Small alanines, greasy methionines and charged aspartates lie side by side on the helices of this DUF2383 domain-containing protein from Alphaproteobacteria, flanked by loops and a free N-terminus. A binder has to cover the nonpolar patches without leaving the neighboring charges stranded away from water.

The target: MVTTVGTENSTEKLIENCILLEHDAIAAYETVIDRLESTEFRARLRDFRDDHLSHLDALKAIAGEHGVAVPESGDAKEMMTTGKIKLADFVGDDGTILRAMTTNEADTVSAYEHAVANDNLPAAMRPMVESALADERRHKDWMERNSTRG

The starting nanobody: QVKLEESGGGLVQAGGSLRLSCAASERTFNTSAVAWFRQAPGAEREFVAVIGGLEDSTYYADSVKGRFTISRDNAKVTVYLQMNNLKREDTAVYFCAVRPFFFWFVSEDRYDYWGQGTQVTVSS

In silico complex, binder last:
């Protein structure tokens, strides 16, 4: 499966959708970190979440420079607030969590791969996109390696 | 390249039931959010139901809540929509949509992969 994020036909939409992507990624991390049993995995995922927070901050600065409205929250936050995502019923091990997070990180890798190749990418945004892509590849690789450990 | 194959549509009398299936070829489907949308003639496509990729959390549009049930069978790489007590208002083309992310959304623009649709027609 291949995301369409990063393929936008306008600079404004590209920036907006990358911001939404990072909001979604951060929400996913915040959902699962405290459910991990391994203290090593919790610490590592906190580090990866902090990378996403840094990406979000850079994107917000770029949005300000381009006059793009910054999305304050997405549908995921609404669903969490209304209790429509019931995390208390989760029954699964650390491997299950890391496999689900691998799916999410593969999504962000694809999005930033598209963004790096997008003619609508602002020159000022390129360094953060390249850095974010490197971060997302590192996150994905780590999760894949550790999702098969018992 | 993921193929989504919808099935189970057809003609049914009001009050009847149908079960729609959405089958995929890739195991990432099993950790992805999967939603059903529908579009009646001349209307905008609307959200019906969604199941998440982690914990199989579900959410339903108010118009179908209590009548429709979404479920997942990871062994068959398939998601189902059980539709009970069907009404004429449920007549539409039903689409399966996938986001390769375990969180789910009600907005159709968050879904990257779409099936070609299956017709459901509810008669009196």
């Amino acid at each position: 499966m291949v995301t369409t994020v990063g393929t936008e036909n306008s600079t404004e939409k590209l920036i907006e959708n990358c911001i939404l992507l990072e909001h979604d990624a951060i929400a996913a991390y915040e959902t699962v970190i405290d459910r991990l049993e391994s203290t090593e995995f919790r610490a590592r995922l906190r580090d990866f979440r902090d990378d996403h927070l840094s990406h979000l901050d850079a994107l917000k600065a770029i949005a300000g420079e381009h006059g793009v409205a910054v999305p304050e929250s997405g549908d995921a936050k609404e669903m969490m607030t209304t209790g429509k995502i019931k995390l208390a019923d989760f029954v699964g091990d650390d491997g299950t969590i890391l496999r689900a997070m691998t799916t999410n990180e593969a999504d962000t890798v694809s999005a930033y791969e598209h963004a790096v190749a997008n003619d609508n990418l602002p020159a000022a945004m390129r360094p953060m996109v390249e850095s974010a892509l490197a971060d997302e590849r590192r996150h994905k690789d780590w999760m894949e390696r550790n999702s098969t450990r018992g | 390249q993921v193929k989504l194959e919808e099935s189970g549509g057809g003609l049914v009398q009001a009050g009847g039931s149908l079960r729609l299936s959405c089958a995929a070829s890739e195991r990432t489907f099993n950790t992805s959010a999967v939603a059903w949308f529908r579009q009646a003639p001349g209307a905008e496509r609307e959200f019906v139901a969604v199941i998440g990729g982690l914990e199989d959390s579900t959410y339903y549009a108010d118009s179908v809540k209590g009548r429709f049930t979404i479920s997942r069978d990871n062994a068959k790489v398939t998601v189902y929509l059980q539709m009970n007590n069907l009404k004429r208002e449920d007549t539409a083309v039903y689409f399966c949509a996938v986001r390769p992310f375990f969180f789910w959304f009600v907005s159709e623009d968050r879904y990257d992969y779409w099936g070609q649709g299956t017709q459901v027609t509810v008669s009196s």

Every structure and every verdict on binding here was computed, with no experiment behind it. Numbering is sequential along each chain, with no antibody scheme, and residues belong to the nanobody unless assigned to the target. A script chose the edits, applying each set to the parent sequence, meaning the best design up to that point.

The first variant combined S57D, F102I and S107Y. Neither serine had a steady contact, but F102 in CDR3 packed against target A28, V32, A100, M101 and N104, with a backbone hydrogen bond to the last. Predicted affinity fell, and no reliable pose emerged. Losing the well-packed ring was a plausible cause, though it was not isolated.

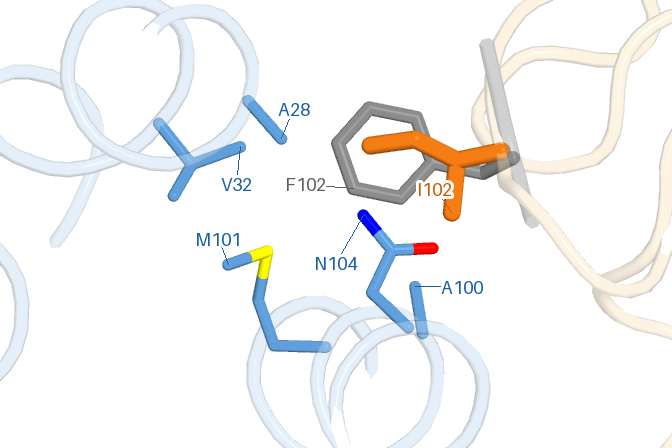
F102I beside target A28, V32, A100, M101 and N104, with the old side chain gray, the new one orange and the target blue. The close-ups each come from a single predicted structure, whose polar contacts are dashed; some don't hold up in repeat predictions, and the text doesn't count them.

Next came E55L, F102I and F105S. Besides changing F102, these replaced E55 in CDR2, which lay on target L87 and F90 and hydrogen-bonded to the latter's backbone, and F105, which touched target D24, D75 and A76. Predicted affinity fell sharply, leaving no trustworthy pose. Removing two rings may have cost too much packing.

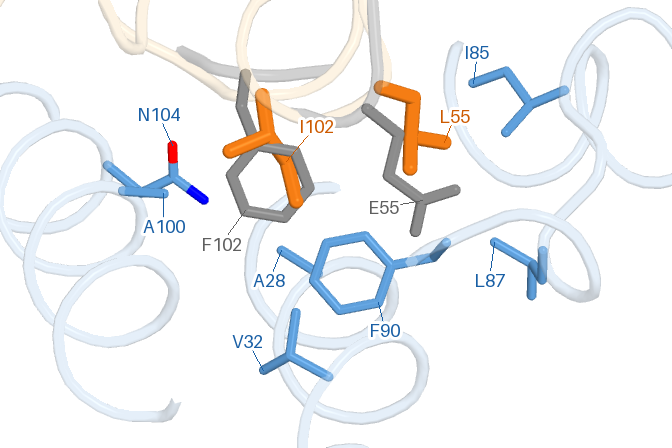
F102I and E55L with target A28, V32, I85, L87, F90, A100 and N104.

F103V was then paired with F105S. F103 nestled among target A27, A28, T31, A76, M80 and I85, beside F105 on its aspartate-lined patch. The result was a fall in predicted affinity and an uncertain pose. Valine probably could not span the surface that F103 had covered.

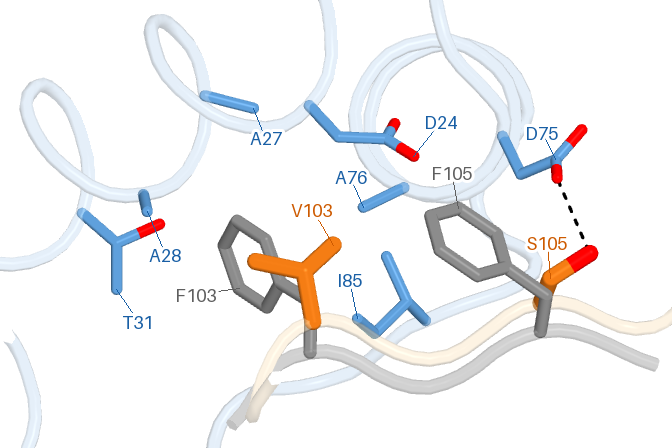
F103V and F105S with target D24, A27, A28, T31, D75, A76 and I85.

Another variant carried F29M, S32M and P100S. In CDR1, F29 grazed target M1 and S32 grazed target M1 and T103, while P100 packed on that same methionine. Predicted affinity dropped steeply, with no dependable pose. Such light contacts hardly explained the loss, so altered loop shapes may have contributed.

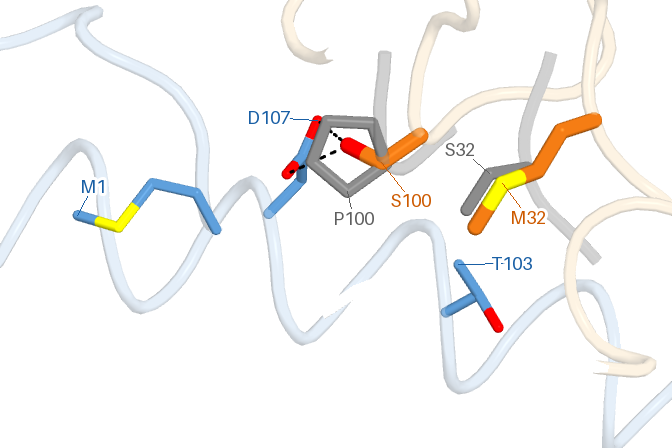
P100S and S32M near target M1, T103 and D107.

T31I and F105S followed. The nanobody's T31 packed on target A100 and hydrogen-bonded to target T103, and F105 lay against target D24, D75 and A76. A large fall in predicted affinity resulted, and the complex could not be placed with confidence. Isoleucine lacks threonine's hydroxyl, which may have mattered, but the two effects could not be separated.

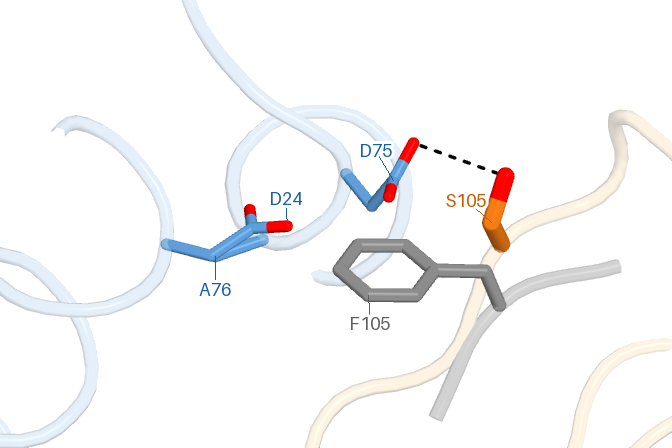
F105S beside target D24, D75 and A76.

F102I and F103V together changed the adjacent rings that shared target A28, one reaching toward target M101 and the other toward target M80. Predicted affinity fell a long way, and no convincing pose remained. Both replacements were hydrophobic, suggesting that size and shape counted as well.

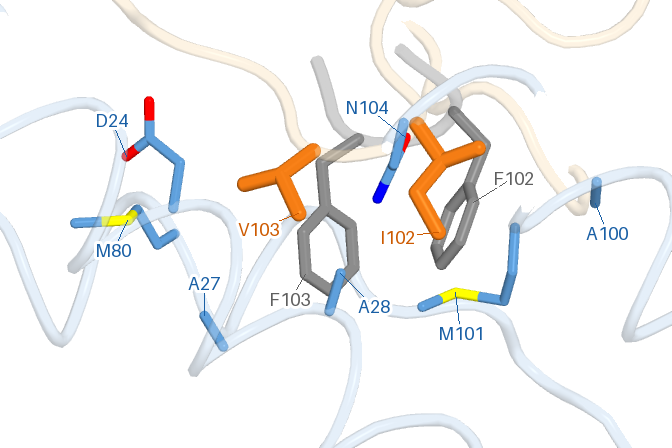
F102I and F103V with target D24, A27, A28, M80, A100, M101 and N104.

The combination of T31I, E55G and F102I touched all three CDRs: T31 at target A100 and T103, E55 at target L87 and F90, and F102 between the helices. Predicted affinity was much lower. Without a reliable pose, the loss could not be traced to any one edit.

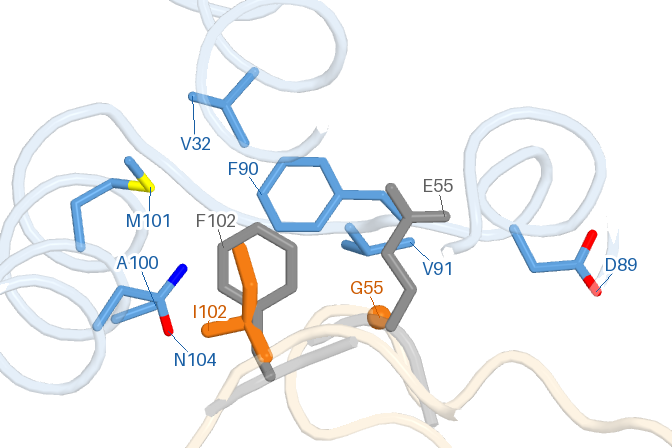
F102I and E55G with target V32, D89, F90, V91, A100, M101 and N104.

W104F was tested alone, replacing a tryptophan that rested on target M79, K84 and I85. Predicted affinity held about level, and the parent sequence stayed. Phenylalanine kept target M79 and I85 but lost K84, so a smaller ring seemed sufficient.

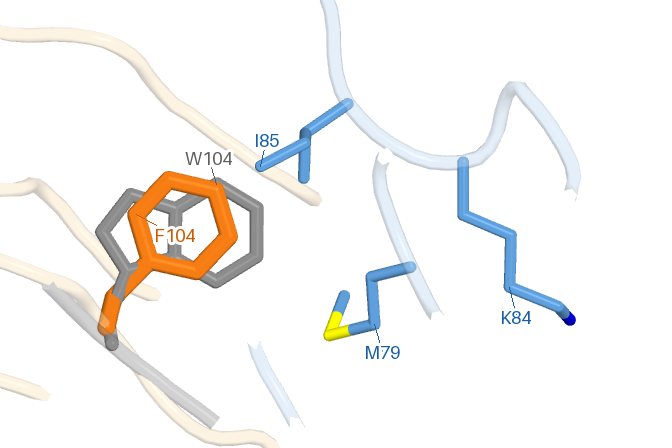
W104F beside target M79, K84 and I85.

Y59G and P100N replaced a CDR2 tyrosine that packed on target K84 and the proline on target M1. Predicted affinity declined, and the pose was unresolved. Both edits give the backbone more freedom, which may have compounded the lost packing.

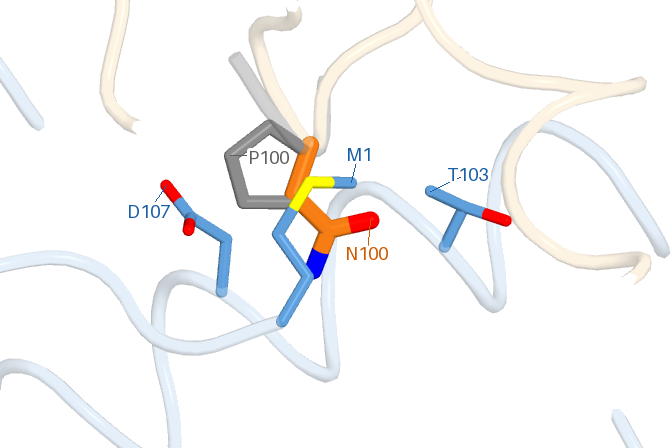
P100N near target M1, T103 and D107.

E55L, S57D and S107Y were then combined. E55 had held its charge against nonpolar target L87 and F90, while the serines had no lasting partners. Predicted affinity rose, and this variant became the parent sequence. L55 kept the packing without the hydrogen bond, D57 brushed target G83, and Y107 reached target K77 and T81. Nearby, W104 shifted from target M79 and I85 to T82 and G83, and F105 left target D24. Leucine's better match to a greasy patch and tyrosine's longer reach could each have helped. All three edits had appeared in losing variants with F102I, adding to the suspicion on that edit.

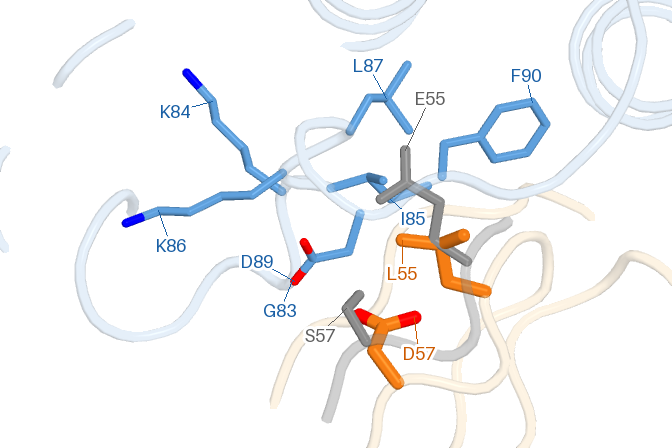
E55L and S57D with target G83, K84, I85, K86, L87, D89 and F90.

On this background came L55G, F102Y and Y107N. L55 covered target L87 and F90, F102 contacted target A28, I85, A100, M101 and N104, and Y107 lay on target K77 and T81. Predicted affinity plunged. G55 had no steady contact, Y102 retained only target A100 and N104, and N107 just skimmed target D75. Packing thinned at every edited site, which probably outweighed a new salt bridge from R99 to target D107.

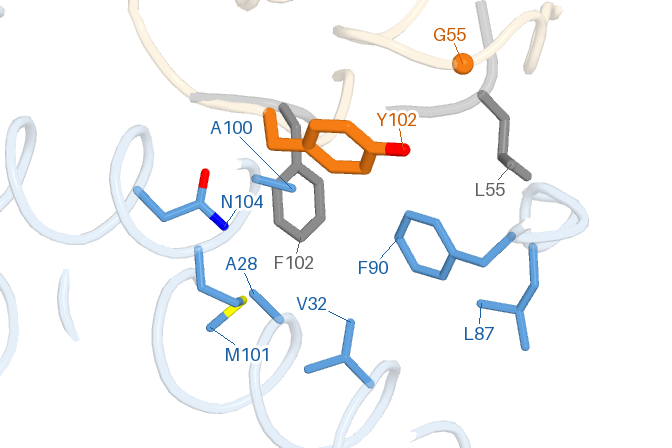
F102Y and L55G with target A28, V32, L87, F90, A100, M101 and N104.

The next variant joined F102I to V106T, changing the ring between the helices and a valine on target T81. Predicted affinity went down. I102 kept the backbone hydrogen bond but lost target I85 and M101, and T106 had no steady partner. Either loss could have been responsible.

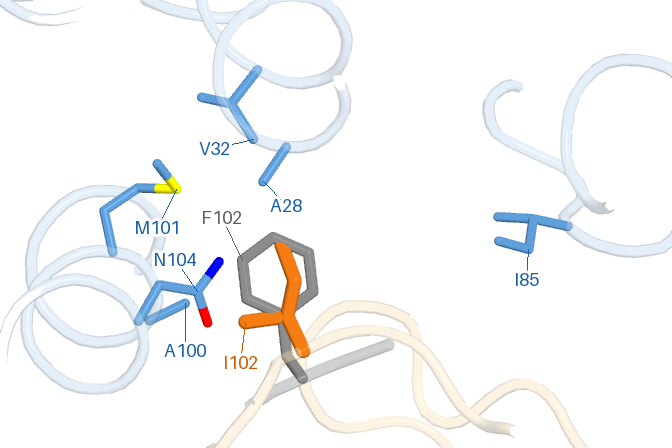
F102I with target A28, V32, I85, A100, M101 and N104.

F102T, F105H and Y113L altered that same ring, along with F105, now on target T82, and Y113, which packed on target M1 and V2 and bonded to the latter's backbone. Predicted affinity was essentially unchanged, so the edits were not kept. T102 covered less surface but added a hydrogen bond to target N104, H105 bonded to target D24, and L113 held only target M1. New polar contacts may have offset lost packing, and F102 was evidently replaceable in this combination.

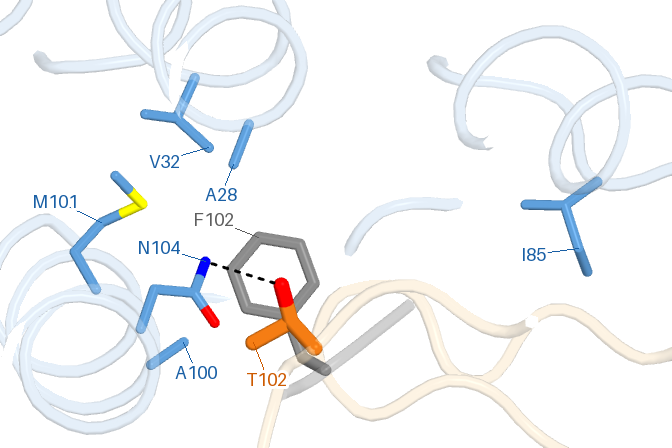
F102T with target A28, V32, I85, A100, M101 and N104.

T31P, on its own, replaced the CDR1 threonine that met target A100 and T103. Predicted affinity fell heavily, and no credible pose was found. Proline removes the hydroxyl and constrains the backbone. The earlier losses with T31I were consistent with a role for the hydroxyl.

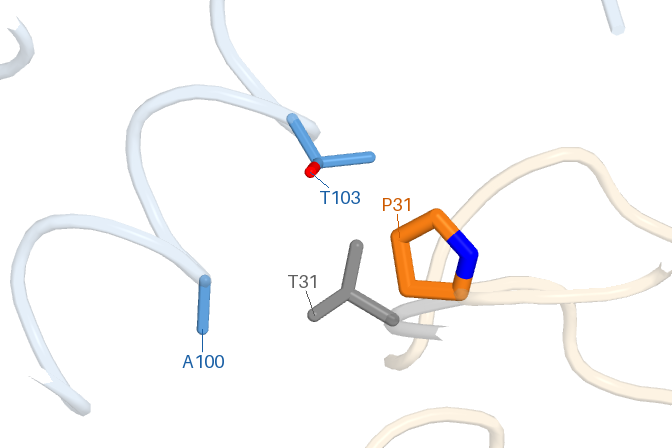
T31P beside target A100 and T103.

Another single edit, R99G, removed the arginine that formed a salt bridge with target D24. The fall in predicted affinity was large, with no settled pose. Charge pairing with this acidic surface probably mattered, although glycine could also have loosened CDR3.

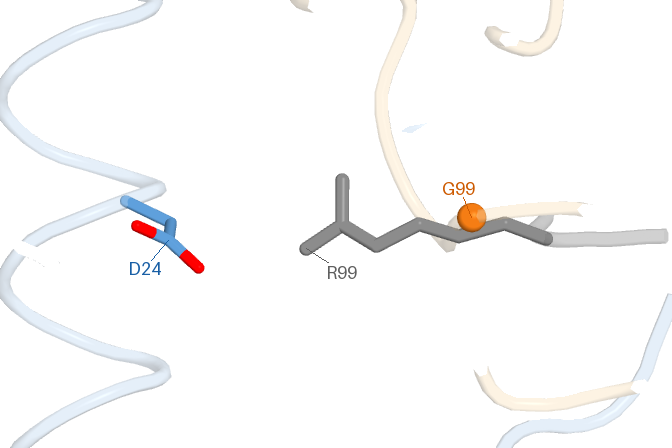
R99G beside target D24.

P100W, F101Y and Y113W each added bulk. P100 and Y113 met the target's N-terminus, and F101 packed on target D24, A28, N104 and D107. Predicted affinity sank far below that of the parent sequence. Crowding was a possible reason, but no reliable pose was available to show it.

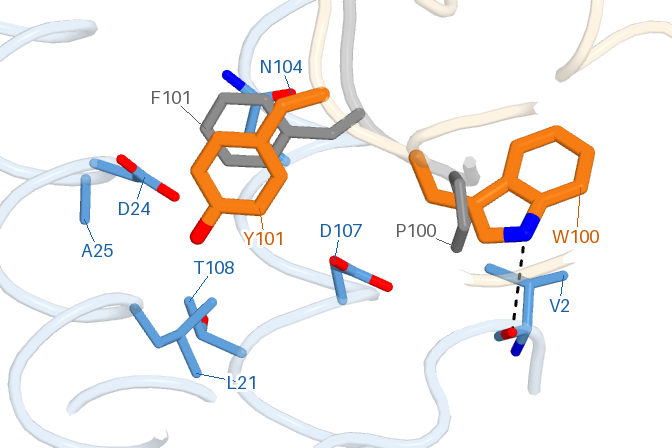
F101Y and P100W with target V2, L21, D24, A25, N104, D107 and T108.

W104F and V106T were then tried together. W104 lay on target T82 and G83, sharing a backbone hydrogen bond with the glycine, and V106 touched target T81. Predicted affinity rose, making this the new parent sequence. F104 packed on target K84 and I85, and T106 on target K84. F103 gained target A76, F105 gained target D75, and R99 switched from target D24 to D107. The loop seemed to have reseated more favorably, though neither edit had been tested alone on this background.

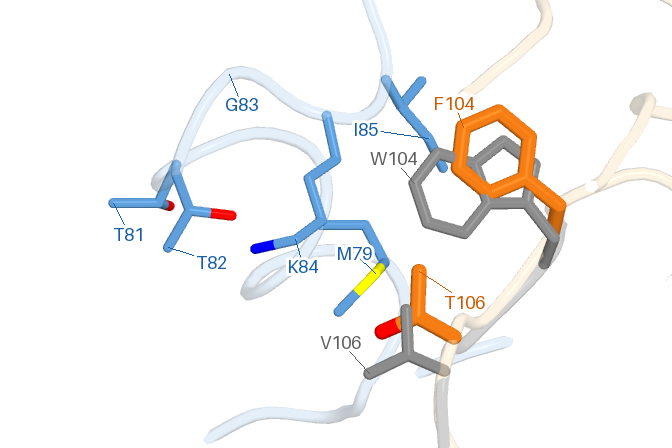
W104F and V106T with target M79, T81, T82, G83, K84 and I85.

F105S was applied by itself to a phenylalanine now resting on target D75 and A76. Up went predicted affinity, and the edit was kept. S105 hydrogen-bonded to target D75, R99 returned to target D24, and F101 regained target A28. A hydroxyl likely suited the carboxylate better than a nonpolar ring did. The earlier losses involving F105S may therefore have reflected its companion edits or the different background.

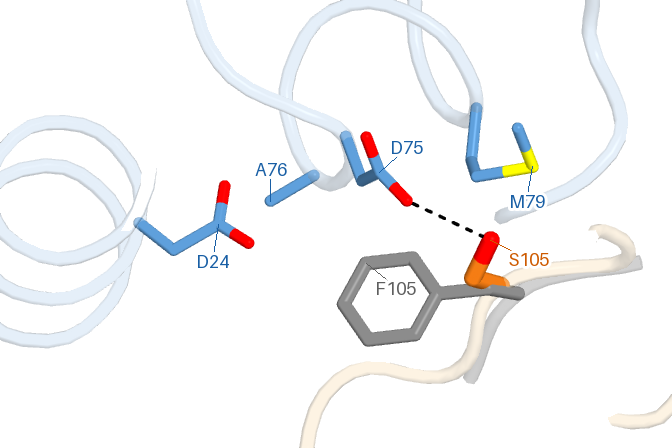
F105S with target D24, D75, A76 and M79.

That variant was the best overall, carrying E55L, S57D, W104F, F105S, V106T and S107Y. Its modelled interface was confident, and its predicted affinity was far above the start's.

The final sequence: QVKLEESGGGLVQAGGSLRLSCAASERTFNTSAVAWFRQAPGAEREFVAVIGGLLDDTYYADSVKGRFTISRDNAKVTVYLQMNNLKREDTAVYFCAVRPFFFFSTYEDRYDYWGQGTQVTVSS

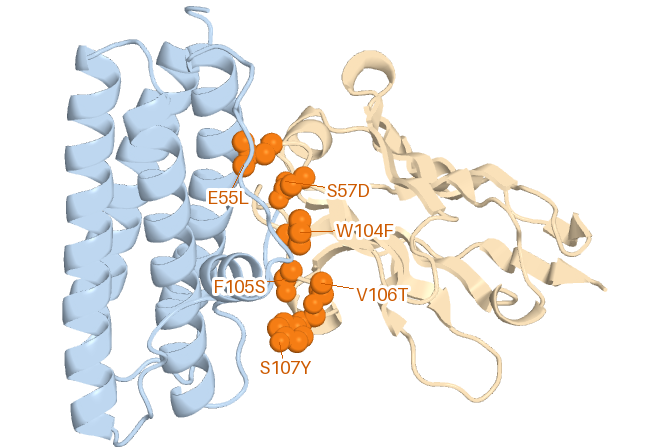
The final complex, with the target pale blue, the nanobody pale orange and side chains that differ from the start as orange spheres.

For this target, the predictions favored a core of phenylalanines at nanobody positions 101 to 103, covering the helical surface around target A28, A100 and N104. Around it, they favored leucine at 55 against target L87 and F90, an aromatic ring at 104 by target M79, K84 and I85, threonine at 106 beside target K84, and tyrosine at 107, which finished on target E78 and M79. Those choices won in groups, so their individual worth remained uncertain. P100 and Y113 stayed against the target's N-terminus.

Single edits gave the clearest evidence, and it concerned polar partners: threonine at 31 for target T103, arginine at 99 for target D24, and a small hydroxyl-bearing side chain at 105 for target D75. The predictions argued against proline at 31 and glycine at 99 and, less directly, against shrinking the core rings together, stripping the side chain from 55, or replacing P100.